# Side-chain changes in a minibinder against an Actinomycetes esterase

The site on this Actinomycetes esterase poses a problem of mixed chemistry. Leucine, methionine and phenylalanine side chains lie among acidic residues, a histidine and an arginine, so a binder has to cover nonpolar surface while accommodating groups that are costly to remove from water.

Target sequence: MATYVLIHGAWLGGWSWDRVRPALEGAGHRVFAPTLAGMAERRHLAVPDLGLSVHIREIVELLEHQDVTDVILVGHSYGGMVIAGTAGLVPGRIGRLCYVDGLLPRSGQSAFDLVPLMREHFGRSPPSLPWMASPVDPALFGMDGETDRRWVADRVTPVPRRTVEEPLPAVDDDARESIPSTYVHFAGFPFLEETAEVAGRRGMRVITLDGVGHLAMVTHPEVLARELLALAGPPA

Starting minibinder, 81 residues: MSPKLRKRMLGVLRFYLLEFERKVADAINEYKNSSGSKESLETLIRKVKEALEFFMKTVKPALEYSAATAEEEEAERRRRQ

All structures and shifts in binding described here are computed, and none has been checked by measurement. Each step alters the working design, meaning the best design so far, and is compared with it. Changes are always in the binder, and residues numbered above 100 belong to the target.

## 1. K23D

Under K23D, the interface with the target is predicted to become far stronger. The starting design has no reliable modelled placement, whereas the variant docks with D23, on helix 1, just within reach of target R124. So slight a contact explains little, but replacing a positive charge with a negative one near arginine plausibly removes a repulsion. K23D is carried forward.

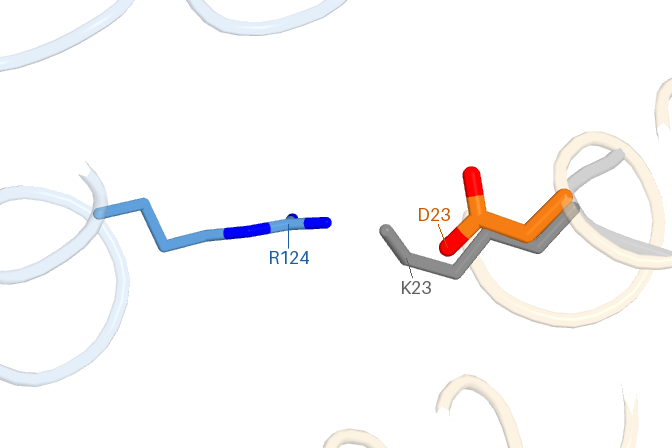
K23D beside target R124, with the old binder laid onto the new pose, the old side chain in gray, the new one in orange and the target residue in blue. Each close-up shows one of several predicted models, with close polar atoms joined by dashes; a bond that most other predictions lack is treated as absent in the text.

## 2. Y16A and A62P

Together, Y16A and A62P are expected to make the design bind far worse. Y16, on helix 1, hydrogen-bonds to the backbone of target L117 and rests against H121 and F191, while A62, on helix 2, only grazes L117. The variant cannot be placed with confidence. Losing the tyrosine, disturbing the helix with proline, or both could be responsible, and neither change is kept.

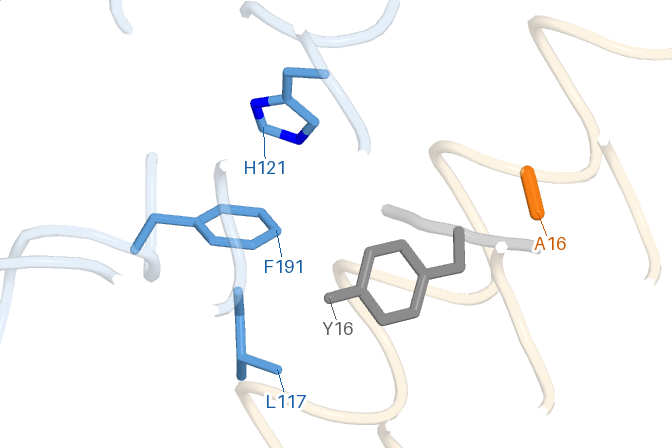
Y16A with target L117, H121 and F191.

## 3. F15M and D23L

The F15M/D23L mutant should, by prediction, bind far less avidly than the working design. On helix 1, a flexible methionine replaces the ring that lies against target L140, F141 and F191, and leucine removes the negative charge near R124. No dependable binding mode remains. Either loss could account for this, and the pair is dropped.

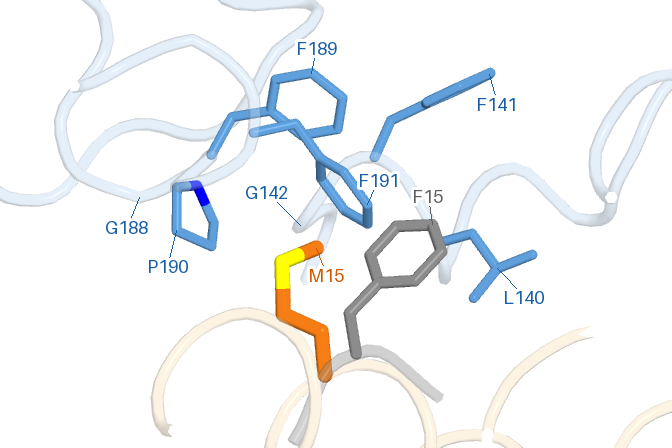
F15M among target residues including L140, F141 and F191.

## 4. Y16F and R22I

For Y16F with R22I, computed binding is far lower. Phenylalanine lacks the hydroxyl through which Y16 bonds to the backbone of target L117. R22, also on helix 1, forms a salt bridge with target D137 and touches A139, although it sits near the like charge of R149. The variant has no well-defined placement, and the two effects cannot be separated here. The working design is unchanged.

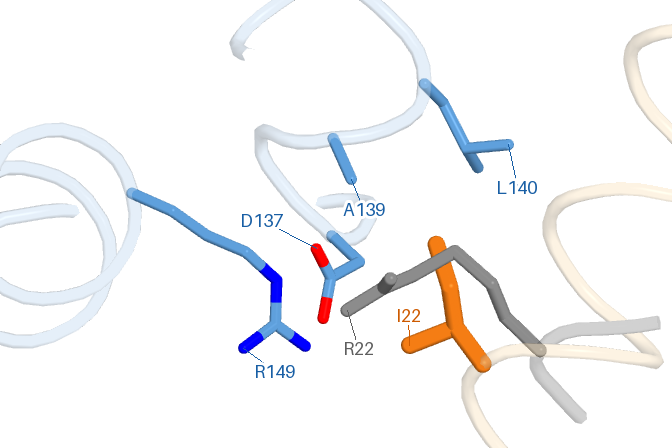
R22I with target D137, A139, L140 and R149.

## 5. L18Y

The L18Y variant's predicted engagement with the target fades sharply. L18, on helix 1, lies against target L140, and with tyrosine there the binder finds no convincing position. A larger, more rigid side chain with a polar tip may fit poorly where two leucines meet. L18 stays.

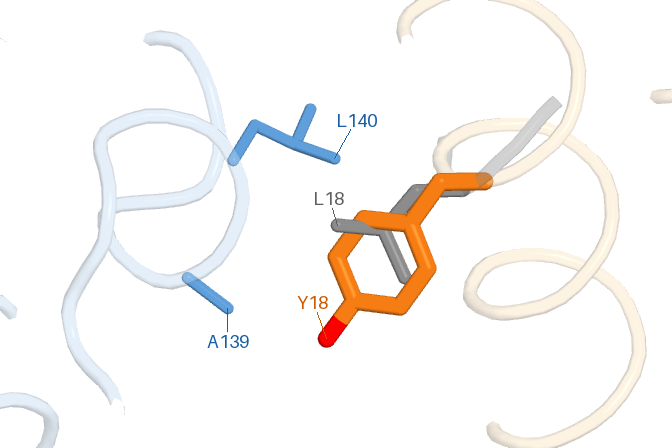
L18Y beside target A139 and L140.

## 6. F15V

Under F15V, the modelled interface becomes weaker. Valine still touches target L140 and F191 but no longer reaches F141. New contacts from binder R8 to target E193 and from binder Y65 to target P116 do not compensate. This nonpolar patch appears to need the reach of the ring as well as its hydrophobicity, and F15 is retained.

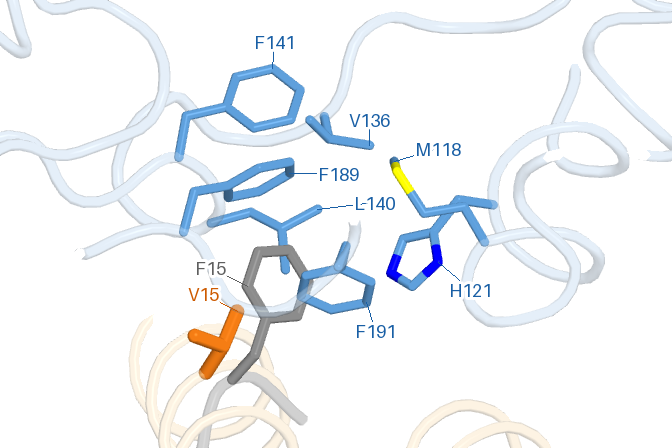
F15V among target residues including M118, H121, L140, F141 and F191.

## 7. K4N and F54W

K4N and F54W are predicted to make the design bind far worse. K4, early in helix 1, forms a salt bridge with target E197, and F54, on helix 2, sits against E120, H121 and R124. The variant yields no trustworthy complex. The lost charge pair or the bulk of tryptophan could each contribute, and both changes are discarded.

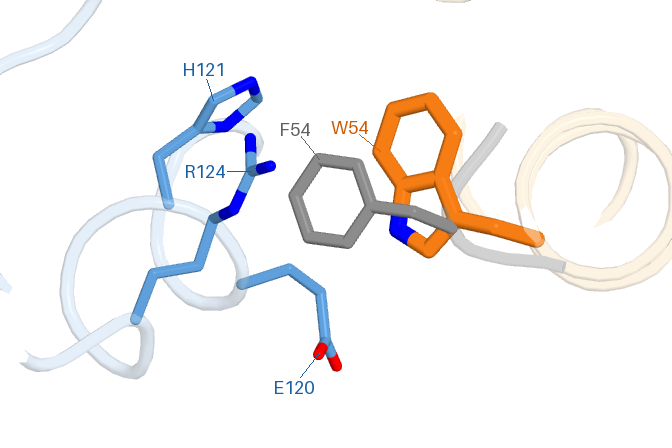
F54W with target E120, H121 and R124, the variant laid onto the earlier design's pose.

## 8. E19S

The E19S mutant is expected to bind about as well as the working design. E19, on helix 1, hydrogen-bonds to target H121, touches L140 and forms a salt bridge with R124. Serine keeps the H121 and L140 interactions, which suggests that the salt bridge is dispensable. Other shifts may offset one another: binder F15 gains target M118, for example, while binder Y16 loses F191. The change is not adopted.

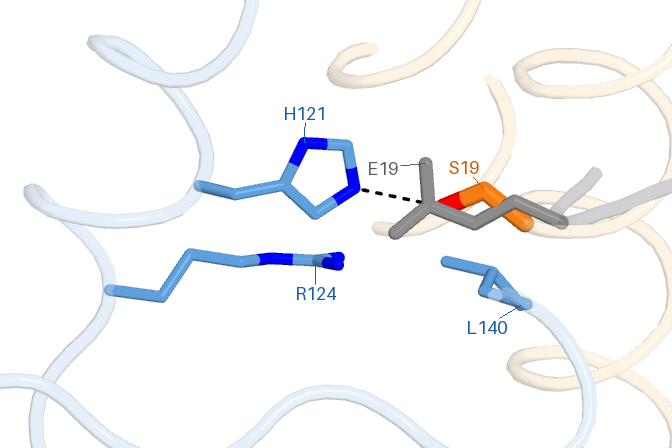
E19S with target H121, R124 and L140.

## 9. P61I

For P61I, predicted binding is higher. P61, on helix 2, only brushes target L117, whereas isoleucine settles against both L117 and E120. Binder M9 also reaches L117, and binder Y65 meets P116. The gain may come from added nonpolar surface or from a more regular helix, since isoleucine supplies the backbone NH that proline lacks. P61I joins K23D in the working design.

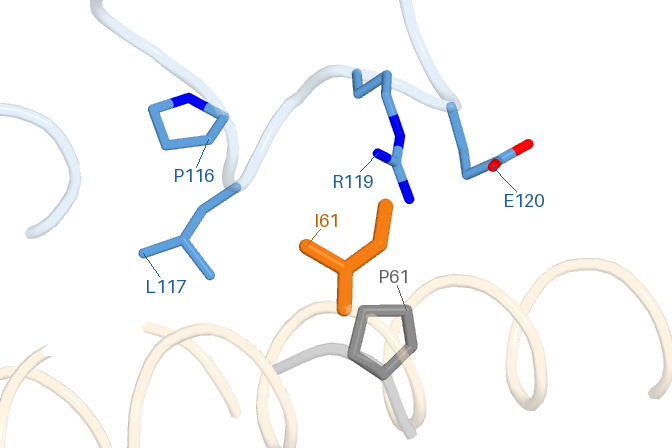
P61I with target P116, L117, R119 and E120.

## 10. E19M

The E19M variant's modelled engagement with the target falls steeply. Methionine lies against target V136 and L140 but gives up the hydrogen bond to H121 and the salt bridge with R124. Binder F54 also loses H121, and binder I61 loses L117. Since serine is tolerated, the likely requirement at position 19 is a polar group able to hydrogen-bond to this part of the target. E19M is dropped.

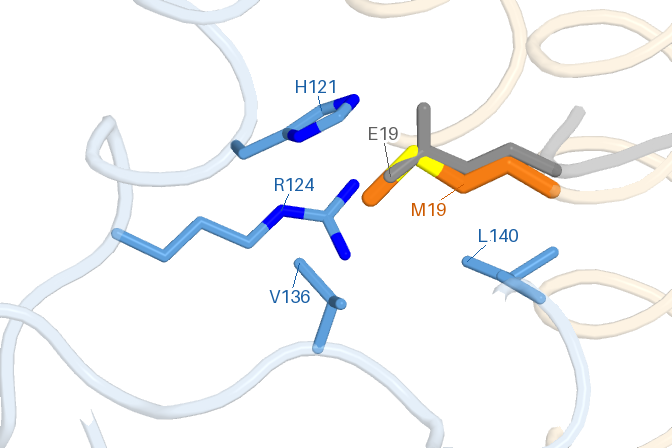
E19M with target H121, R124, V136 and L140.

## 11. T58I

Under T58I, the interface is predicted to become neither appreciably stronger nor weaker. T58, on helix 2, has only a glancing contact with target H121, while isoleucine leans on E120. Binder K57 gains a salt bridge with E120, but binder I61 leaves L117. These exchanges may roughly cancel, and T58 stays.

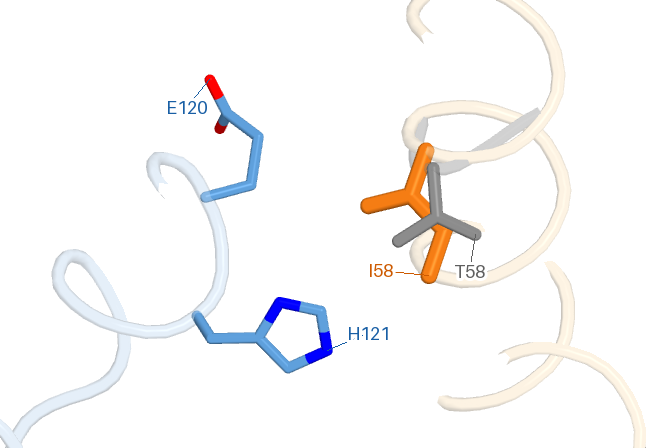
T58I beside target E120 and H121.

## 12. F54Y

F54Y is computed to make the design bind far worse. Tyrosine preserves the packing against target E120, H121 and R124 and adds hydrogen bonds to H121, including its backbone. Binder F15 also gains H121. The contacts do not explain the result, although moving a hydroxyl out of water can cost more than its new bonds repay. The change is not kept.

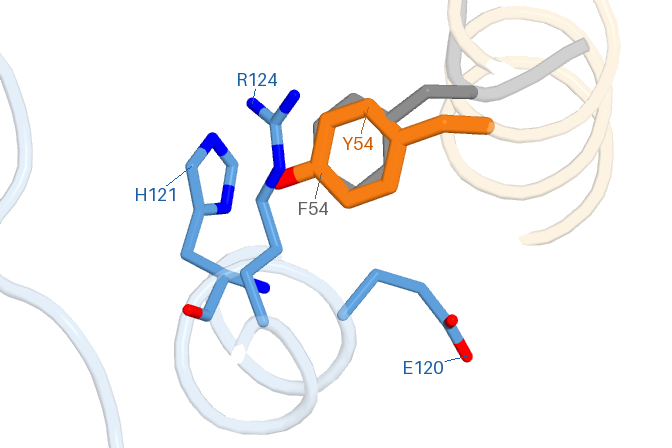
F54Y with target E120, H121 and R124.

## 13. F54I

The F54I mutant is expected to bind far less avidly than the working design. Isoleucine retains target R124 but loses E120 and H121. Despite some new contacts elsewhere, binder M9 and I61 separate from target L117, and binder L18 from L140. A shorter, branched side chain probably cannot span the surface that the flat ring covers. F54 remains.

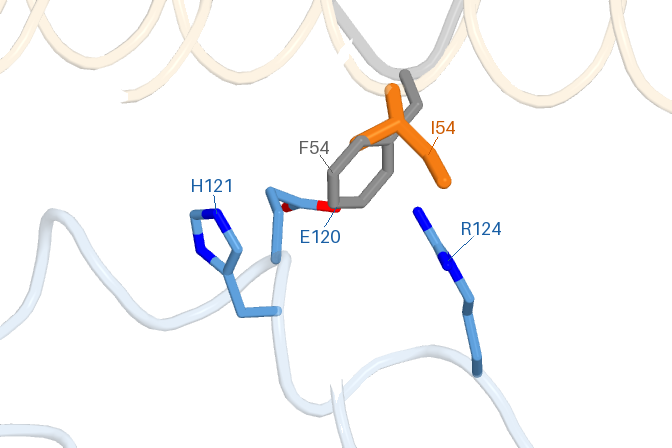
F54I with target E120, H121 and R124.

## 14. E19N and R22I

For E19N with R22I, modelled binding is higher. N19 hydrogen-bonds to target R124 in place of the glutamate's salt bridge, keeping L140 but releasing H121. I22 trades the salt bridge with target D137 for packing against D137 and L140, and removes a positive charge near R149. Elsewhere, binder F15 gains M118 and H121, binder K57 pairs with E120, and binder I61 loses L117.

Closer packing and less repulsion are plausible causes, but neither change can be credited alone. The result does suggest that Y16F contributes to the loss in step 4, though the backgrounds differ. Both E19N and R22I are carried forward.

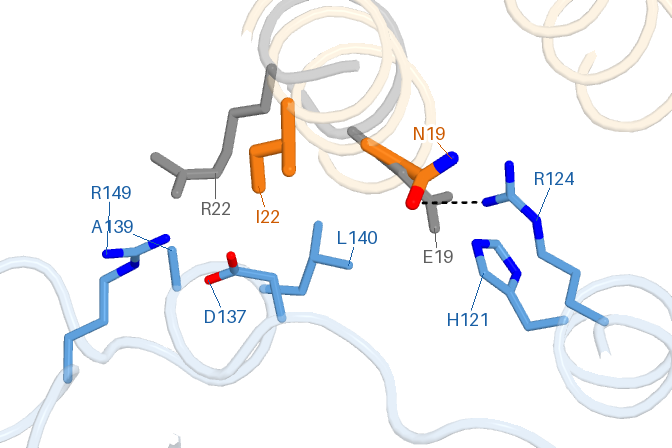
R22I and E19N with target H121, R124, D137, A139, L140 and R149.

## 15. K4A and D23Y

The K4A/D23Y variant's engagement with the target is predicted to fade greatly. In the working design, K4 forms a salt bridge with target E197, and D23 now forms one with R124. Alanine makes no lasting contact, and tyrosine lies against D137 and L140 instead. The binder shifts, moving its F15 away from target M118 and H121 toward G142, F189 and P190. One or both salt bridges may hold helix 1 in register, or the new ring may draw it aside. Neither change is kept.

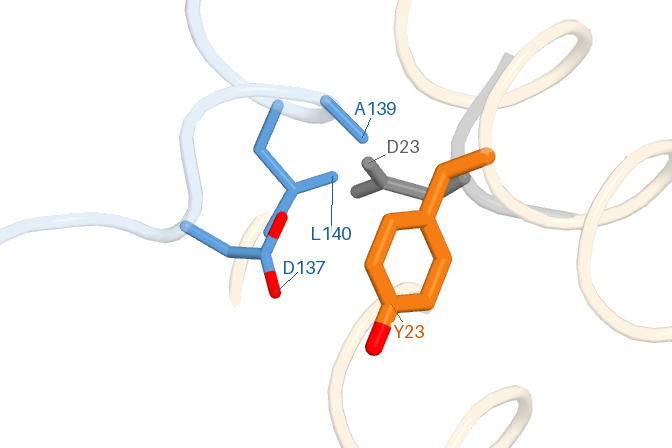
D23Y with target D137, A139 and L140, the old binder laid onto the new pose.

## 16. Y65I

Under Y65I, the computed interface becomes weaker. Y65, on helix 2, rests on target L117, and isoleucine touches both L117 and P116, so the contacts alone do not account for the decline. The broad tyrosine ring may cover this surface better than a branched side chain. Y65 is retained.

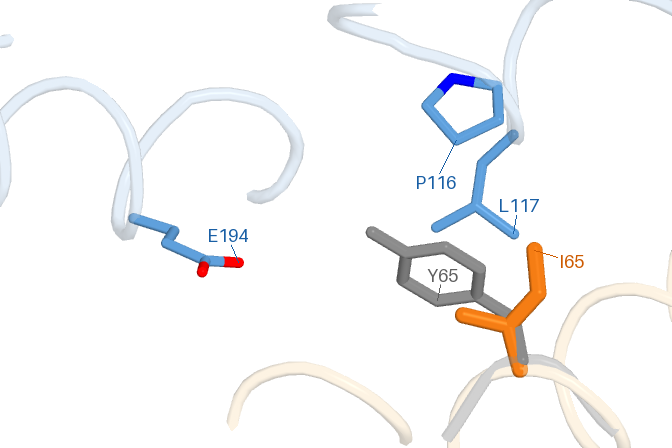
Y65I with target P116, L117 and E194.

## 17. F15V and T58G

F15V and T58G are expected to make the design bind far worse. Valine keeps target L140 and F191 and adds P190, but loses M118, H121 and F141. Glycine gives up the contact of T58 with target E120, and the neighbouring K57 salt bridge disappears. Binder R8 switches from target E194 to E193 and E197. F15V is already unfavorable alone in step 6, and glycine may add to the loss by loosening helix 2. The pair is discarded.

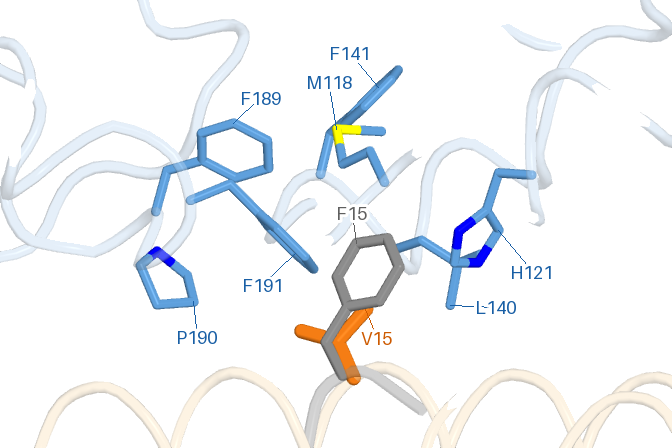
F15V among target residues including M118, H121, L140, F141, P190 and F191.

## 18. I22N and F54Q

The I22N/F54Q mutant is predicted to bind far less avidly than the working design. Where I22 sits against target D137 and L140, asparagine only skims D137, A139 and R149. Glutamine hydrogen-bonds to E120 but forfeits the ring's packing against E120, H121 and R124. Binder F15 and Y16 also lose target H121. Both changes replace nonpolar surface with an amide, and either could drive the loss. Neither is adopted.

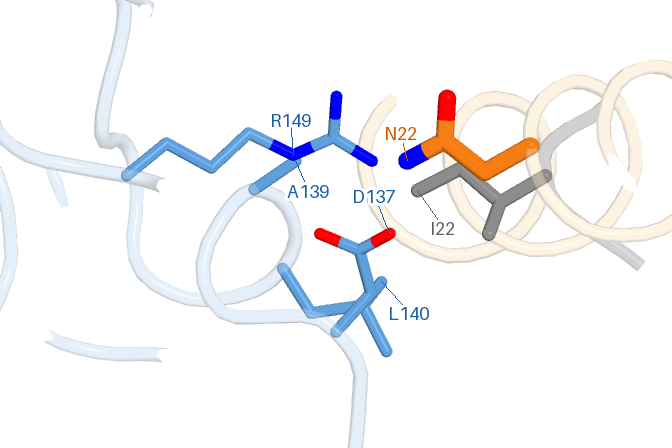
I22N with target D137, A139, L140 and R149.

## The final design

The best design overall comes from step 14. It carries E19N, R22I, K23D and P61I, has a confidently modelled interface, and is predicted to bind far better than the start.

Final sequence: MSPKLRKRMLGVLRFYLLNFEIDVADAINEYKNSSGSKESLETLIRKVKEALEFFMKTVKIALEYSAATAEEEEAERRRRQ

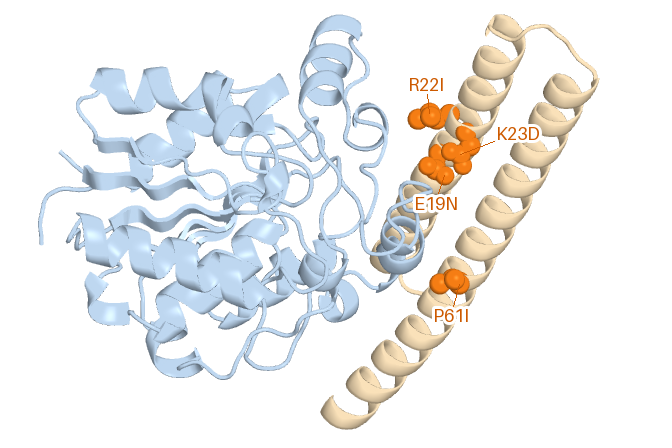
The whole final complex, with the target in pale blue, the binder in pale orange and the side chains that differ from the start as orange spheres.

## What this target wants from a binder

The predictions favor an aromatic core around target H121. Binder F15 covers M118, H121, L140, F141 and F191, binder F54 spans E120, H121 and R124, and binder Y16 lies on H121 while bonding to the L117 backbone. Position 54 appears especially strict, since tyrosine and isoleucine each cause a large predicted loss on their own.

Around this core, the favored binder has L18 and I22 against target L140, I61 against E120 and Y65 against L117. Binder V12 also meets L117, P190 and F191, but is never varied. Position 58 accepts threonine or isoleucine.

Among polar contacts, the predictions favor aspartate at position 23, facing target R124, and a hydrogen-bonding side chain at 19, which need not be charged. Binder K4, R8 and K57 pair with target E197, E194 and E120, respectively, although no step isolates their contributions.

The predictions argue against lysine at 23, methionine at 19, tyrosine at 18, and smaller branched side chains in place of the rings at 15, 54 and 65. Proline or glycine in helix 2 and loss of the Y16 hydroxyl also look unfavorable, though much of that evidence comes from paired changes. Added contacts alone do not ensure better predicted binding, as F54Y and Y65I show.